A phenylalanine lies exposed on the strands of a SnoaL-like domain protein from Paracoccaceae, in a largely nonpolar patch bordered by a histidine and charged side chains. This protein is the target, and an 85-residue minibinder meets the patch with its second and third helices.

Target sequence: MTTEEIAKKLCEHCRNHTEAQGLEELYAETAESIEAMSPEGQSPISKGRAAIQAKHDWWSEAMEVHSFDLEGPFVHDNQFAVVFDIDCTDKASGQRWHAKEVGLYVVSEGKIVKESFFMAPMG

Starting binder sequence: QNEKKKKLRKKFIKTLPKYPKFLEKELPKNPPNSTLKSTFRFIQVVLEIISNLSDEQFDYMLDRIVSLFSFADAIFREFAKELSQ

Predicted starting complex, target first:
């Protein structure tokens, strides 16, 4: 699978809310995920598909999603980016977030090996 | 260590303002097709992320910011080539 094919399939999974299937299909077992922010004393890095899945499961339980959109993929060489537009509320604090986030993905040997997230400020 | 970070930050601070200015002056504000519009929006979002980092965030995320910047530059350069063809 080419970088462009992987990128398109990732976007499909995000649009269809089948991210767990996308993780199984598209990610290397040893893939790393780096979040834009992390709670004090916690690493922003999740190593391996199981840790990435656990992070997604936590987020889904913690957040009430009001809307979710994406733009992309933007593909160059062995990397691609996706822009996410997320409107959600943190259930525990009641704080609402409406922000754009960029995911940058590195592909090696037909699998995603790294994802990094970057948050645009709410201006 | 600190010397390398200071030099790189100075370079980024010098470079970052040129991308919004270049986009405003060199590319149409209403690009002629949806692919151009999407690329323009992507570059704008990346520049907003980088431009609004605090000094502490910039230092902390430096390697990741370099990767994001380099990727966005590559996307921009491909976009510019397509416009000239």
């Amino acid at each position: 699978m080419t970088t462009e094919e992987i990128a398109k399939k990732l976007c499909e999974h995000c649009r269809n809310h089948t991210e767990a299937q996308g993780l199984e299909e598209l990610y290397a077992e040893t893939a790393e995920s780096i979040e834009a922010m992390s709670p004090e004393g916690q690493s922003p890095i999740s190593k391996g598909r199981a840790a990435i899945q656990a992070k997604h499961d936590w987020w889904s339980e913690a957040m009430e999603v009001h809307s979710f959109d994406l733009e992309g993929p933007f593909v160059h060489d062995n990397q691609f980016a996706v822009v996410f537009d997320i409107d959600c509320t943190d259930k525990a604090s009641g704080q609402r977030w409406h922000a754009k986030e960029v995911g940058l993905y590195v592909v090696s040997e037909g699998k995603i090996v790294k994802e990094s997230f970057f948050m645009a400020p709410m201006g | 260590q600190n010397e390398k970070k200071k030099k790189l930050r100075k370079k980024f601070i010098k470079t970052l303002p040129k991308y919004p200015k270049f986009l405003e002056k060199e590319l149409p504000k209403n690009p002629p097709n949806s692919t151009l519009k999407s690329t323009f929006r992507f570059i704008q979002v990346v520049l907003e992320i980088i431009s609004n980092l605090s000094d502490e965030q910039f230092d902390y995320m430096l390697d990741r910011i370099v990767s994001l910047f380099s990727f966005a530059d590559a996307i921009f350069r491909e976009f510019a080539k397509e416009l000239s063809q």

All structures and outcomes here are computed, and none has been confirmed by experiment. Each design is compared with the parent sequence, meaning the best one so far, and substitutions are always in the binder.

## Design 1

Problem: What happens when F42I and V45F are made together in helix 2?

Solution: The design ranks far worse and is dropped. I42 keeps the target's F74 and V83 but no longer reaches A81. F45 stretches beyond valine's partner, V83, to K100, E101, V102 and A120, while binder I65 and I75 lose their contacts. The added bulk may push helix 3 out of place, though either substitution could be responsible.

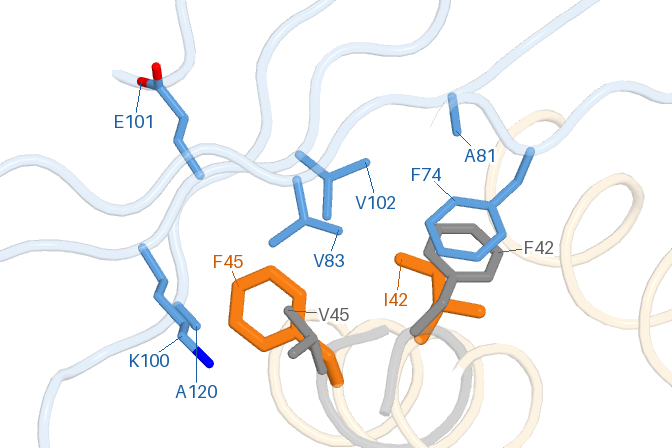
F42I and V45F, with old side chains in gray, new ones in orange, and target residues including F74, V83 and V102 in blue. Only one of the repeated predictions is pictured each time, with dashes for its possible hydrogen bonds; the discussion ignores those that don't recur across predictions.

## Design 2

Problem: How does the binder fare with V45Y in helix 2 and M61F in helix 3?

Solution: This pair is computed to be unfavorable. Y45 leaves target V83 for K100 and V102, hydrogen bonding to the K100 backbone. F61 gives up methionine's contact with target F118 and only grazes A36. Binder I65 also loses F118, and E78 its hydrogen bond to target H76. Both rings may fit poorly, and neither is kept.

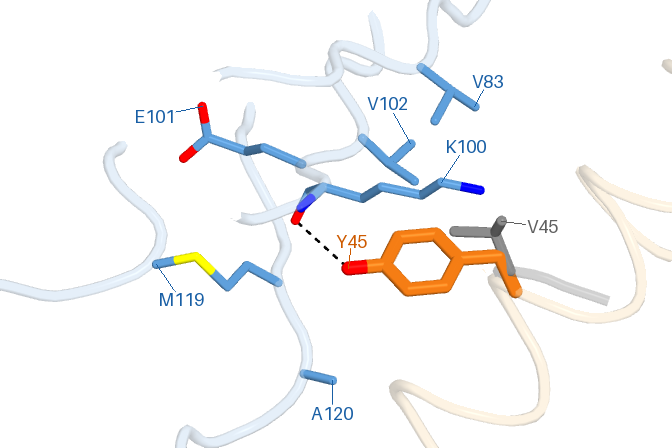
V45Y beside target V83, K100 and V102.

## Design 3

Problem: What follows from N52K in helix 2 combined with R64F in helix 3?

Solution: The result ranks worse, so the parent sequence stays. K52 touches target P121 as asparagine does. F64 still lies against target I34 and F118 and adds A36, but cannot make arginine's hydrogen bond to the E35 backbone. Binder M61 and I65 also slip off F118. These losses plausibly outweigh new contacts around target A36 and M37.

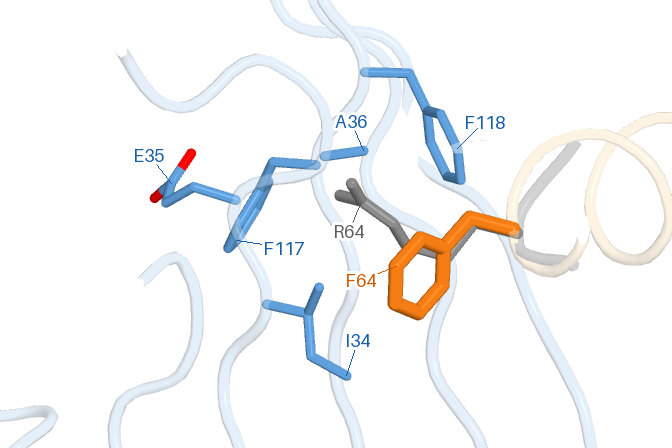
R64F with target I34, E35, A36 and F118.

## Design 4

Problem: Do S38A in helix 2 and E78D in helix 3 change the ranking?

Solution: It stays about the same, and neither is adopted. A38 rests on target F74 just as serine does, suggesting that the hydroxyl is dispensable. The shorter D78 loses glutamate's packing against target H76 but retains the hydrogen bond.

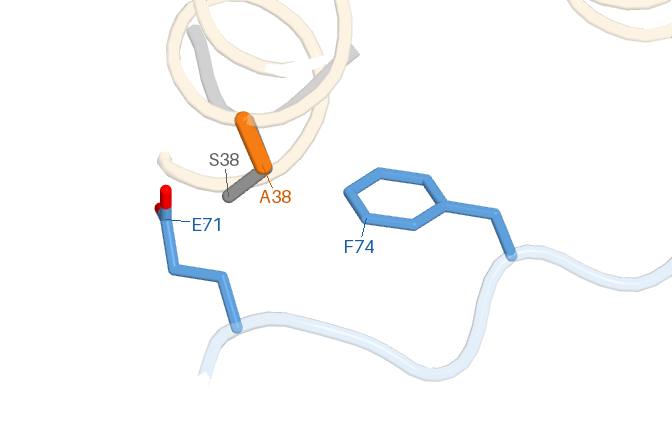
S38A near target E71 and F74.

## Design 5

Problem: What is the effect of V45E and I49L, a turn apart in helix 2?

Solution: They are computed to be unfavorable and are discarded. E45 forms a salt bridge with target K100 but abandons V83. L49 keeps isoleucine's partners, target V102, F118, M119 and A120, although binder I65 loses F118. The salt bridge may not repay the cost of placing a charge beside nonpolar surface, but leucine's different shape could also matter.

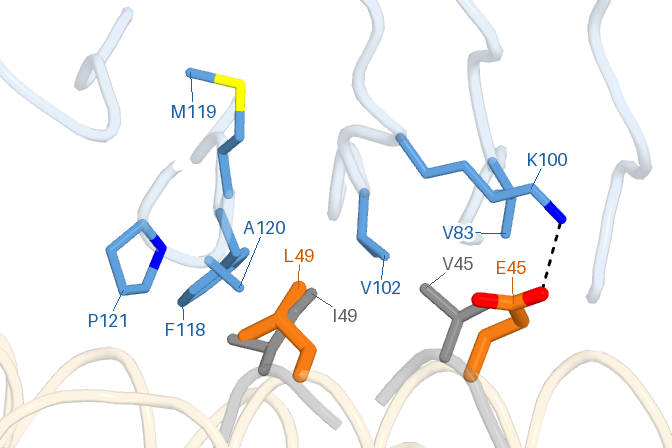
V45E and I49L among target V83, K100, V102 and F118.

## Design 6

Problem: Where does a design with F42A in helix 2 and F71Y in helix 3 rank?

Solution: It ranks far worse and is set aside. The binder cannot be placed reliably, so its new contacts are unknown. In the parent sequence, F42 covers target F74, A81 and V83, and F71 nestles among F74, H76, Q79, F80, A81 and L104. Alanine presumably leaves a gap, while tyrosine may bury a hydroxyl without a partner.

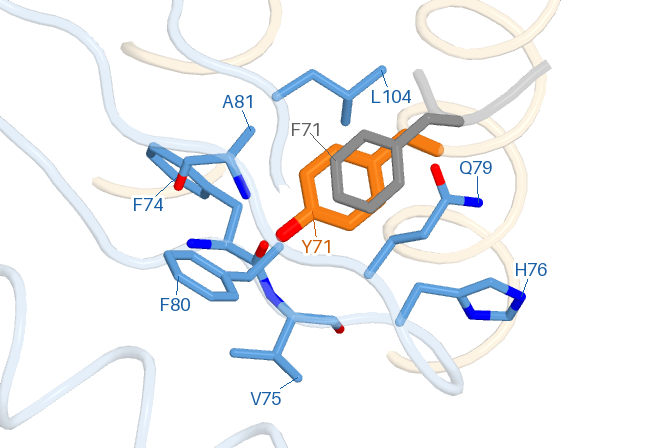
F71Y overlaid on the parent sequence's pose, with target F74, H76, A81 and L104.

## Design 7

Problem: How do E48N in helix 2 and F71H in helix 3 compare with the parent sequence?

Solution: The combination is computed to be strongly unfavorable and is not kept. Again, no dependable arrangement of the complex emerges. E48 has no consistent target contact in the parent sequence, so suspicion falls on the smaller, more polar histidine in the F71 pocket, although the two effects are not separated.

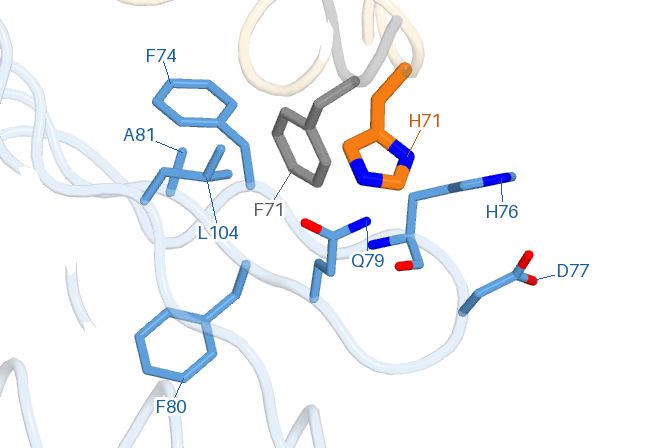
F71H superimposed on the parent sequence's pose, near target F74, H76, F80 and L104.

## Design 8

Problem: What does E78D in helix 3 do alone?

Solution: The ranking is essentially unchanged, and E78 stays. As in design 4, aspartate preserves the hydrogen bond to target H76 while giving up the packing. A carboxylate of either length seems to serve.

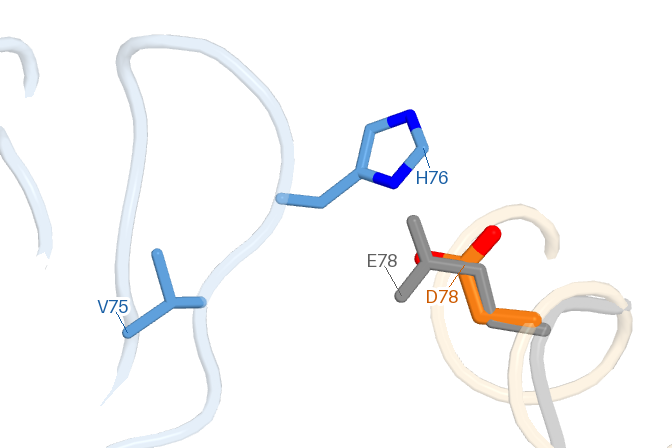
E78D next to target V75 and H76.

## Design 9

Problem: Does P32D, in the loop before helix 2, make a difference?

Solution: It ranks better and enters the parent sequence. Neither proline nor aspartate here makes lasting contact with the target, so the contacts do not explain the gain. Altered loop flexibility or charge is one possibility.

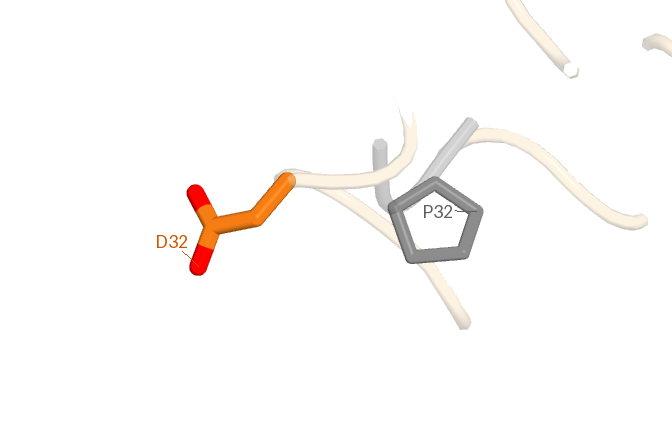
P32D, with no target residue close enough to be drawn.

## Design 10

Problem: With D32 in place, what comes of N52S in helix 2?

Solution: The substitution is computed to be neutral and is not retained here. Serine meets P121 in a target loop just as asparagine does, so this contact apparently does not need the amide.

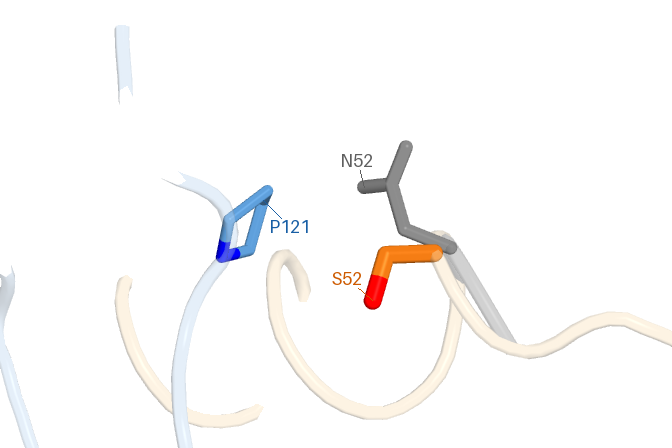
N52S beside target P121.

## Design 11

Problem: How does the binder respond to A74S in helix 3?

Solution: It ranks level with the parent sequence, which keeps its alanine. Both small side chains lean on target H76, and the added hydroxyl finds no new hydrogen bond to the target.

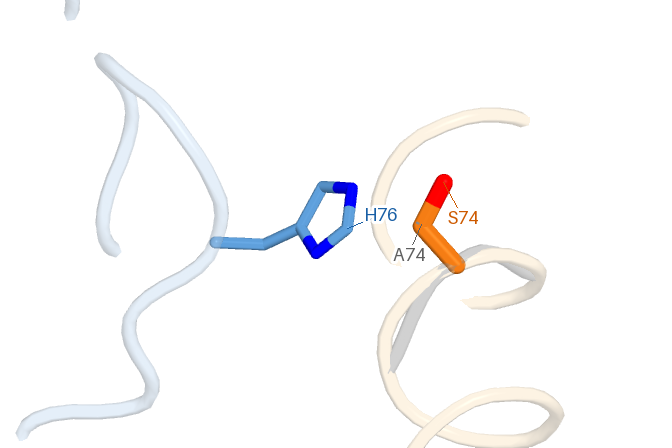
A74S facing target H76.

## Design 12

Problem: What happens with I49Y in helix 2?

Solution: Tyrosine ranks worse, and I49 remains. The ring holds on to target F118, M119 and A120 but loses V102, and binder I65 parts from F118. The compact, branched isoleucine probably fits this nonpolar spot more closely than a long, flat ring can.

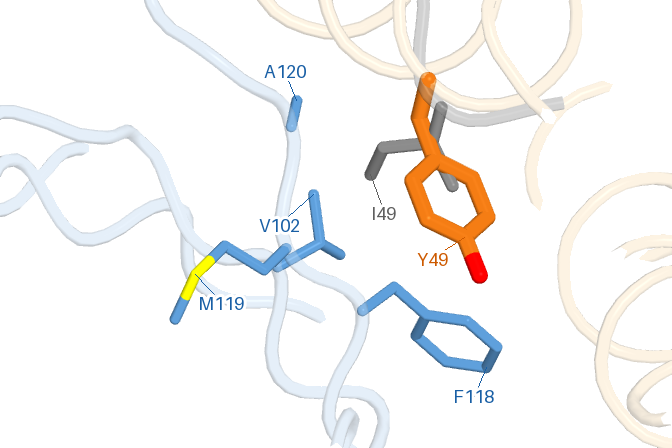
I49Y among target V102, F118, M119 and A120.

## Design 13

Problem: What results from pairing P17K in helix 1 with N52S in helix 2?

Solution: The pair is computed to be favorable, and both join D32 in the parent sequence. S52 maintains the contact with target P121, while position 17 has no stable target contact before or after. Since N52S alone is neutral in design 10, P17K is the likely source of the gain. The contacts offer no reason, but proline lacks the backbone NH used in helical hydrogen bonds, so replacing it may steady helix 1.

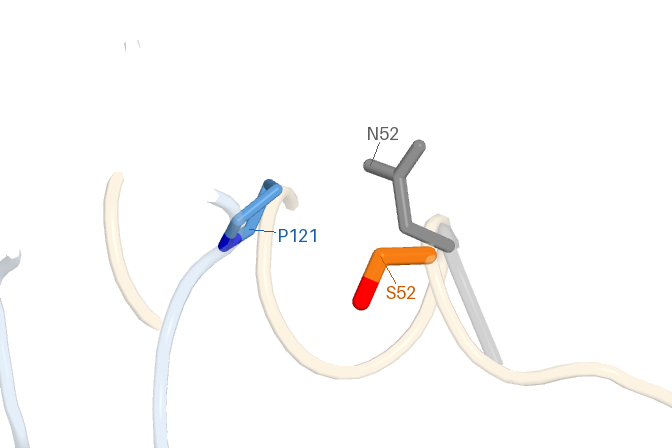
N52S and the neighboring target residue P121.

## Design 14

Problem: Where do N33D in the loop and A74S in helix 3 leave the design?

Solution: It ranks about the same, and neither is carried forward. Position 33 makes no sustained target contact with either residue, and S74 again takes alanine's place against target H76. The benefit of aspartate at 32 does not appear to extend to its neighbor.

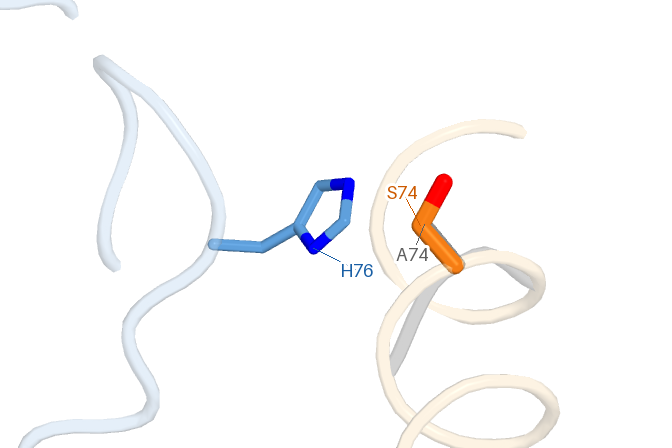
A74S alongside target H76.

## Design 15

Problem: What do E48N in helix 2 and I75V in helix 3 do together?

Solution: Their effect is computed to be neutral, leaving the parent sequence as it is. E48 now touches target P121, whereas N48 merely brushes A120. V75 loses isoleucine's contact with target F74 and only skims H76. Binder I49 loses target A120, and L53 replaces S52 against P121. These contacts seem able to shift at little cost.

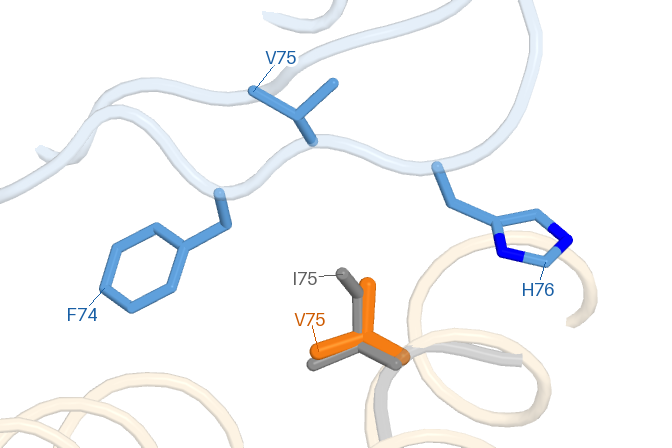
I75V near target F74, V75 and H76.

## Design 16

Problem: How do two alanines in helix 2, E48A and S52A, affect the ranking?

Solution: Little changes, and they are not taken up. Both alanines still touch target P121, suggesting that a methyl group is enough against this proline ring.

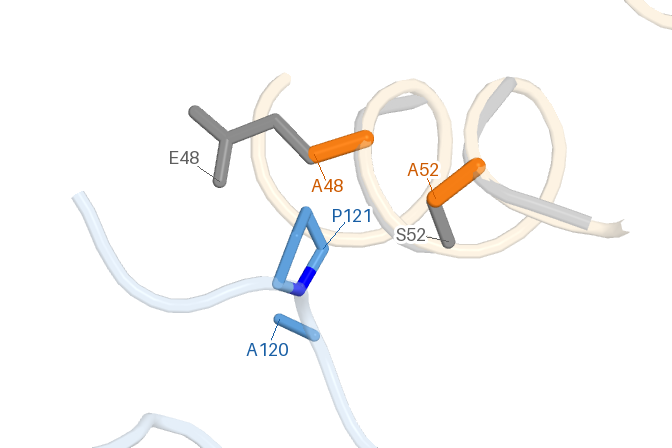
E48A and S52A with target A120 and P121.

## Design 17

Problem: What is the outcome of F71W in helix 3?

Solution: Tryptophan ranks far worse, so F71 stays. W71 retains all of phenylalanine's partners and adds target V75. However, binder I75 moves from target F74 to H76, and V45 loses a contact with target K100 present in the current parent sequence. The larger ring probably overfills the pocket and shifts the helices, even as it touches more of the target.

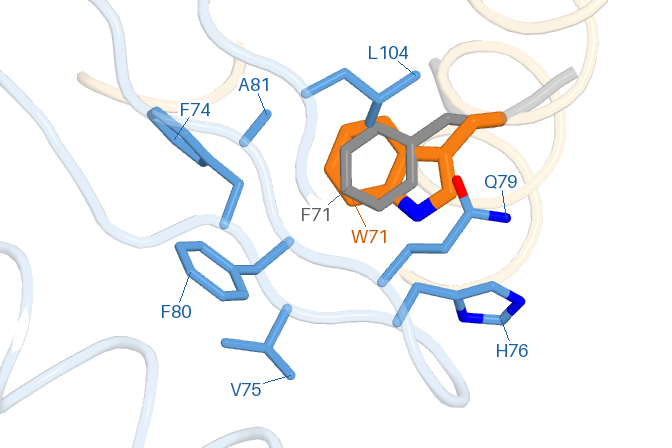
F71W amid target F74, V75, H76, A81 and L104.

## What the predictions favor

The overall best is design 13, carrying P17K, P32D and N52S. It ranks far better than the start, and its interface is predicted with confidence.

Final binder sequence: QNEKKKKLRKKFIKTLKKYPKFLEKELPKNPDNSTLKSTFRFIQVVLEIISSLSDEQFDYMLDRIVSLFSFADAIFREFAKELSQ

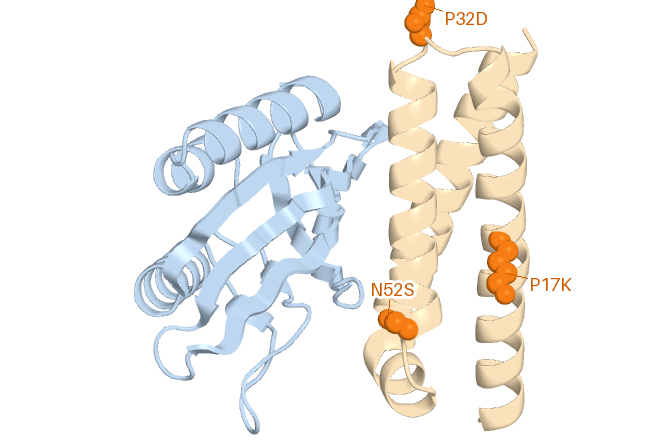
The whole final complex, with the target in pale blue, the binder in pale orange, and the side chains from P17K, P32D and N52S as orange spheres.

The predictions favor a closely fitted nonpolar core on the target's strands. Binder F71 fills the pocket by target F74, A81 and L104, F42 covers F74 and V83, and the compact V45 and I49 meet V83 and V102. Binder M61, I65 and L68 gather around target F118. Polar links flank this core: binder R41 to target E71, R64 to the E35 backbone, and either acidic residue at 78 to H76.

Binder positions 38, 48, 52, 74 and 75 tolerate the small replacements tried, and the computed gains accompany the replacement of prolines outside the contact surface. The predictions most clearly disfavor tryptophan at 71 and tyrosine at 49. On the weaker evidence of paired substitutions, they also argue against more polar rings at 71, smaller residues at 42, bulk or negative charge at 45, and phenylalanine at 61 or 64.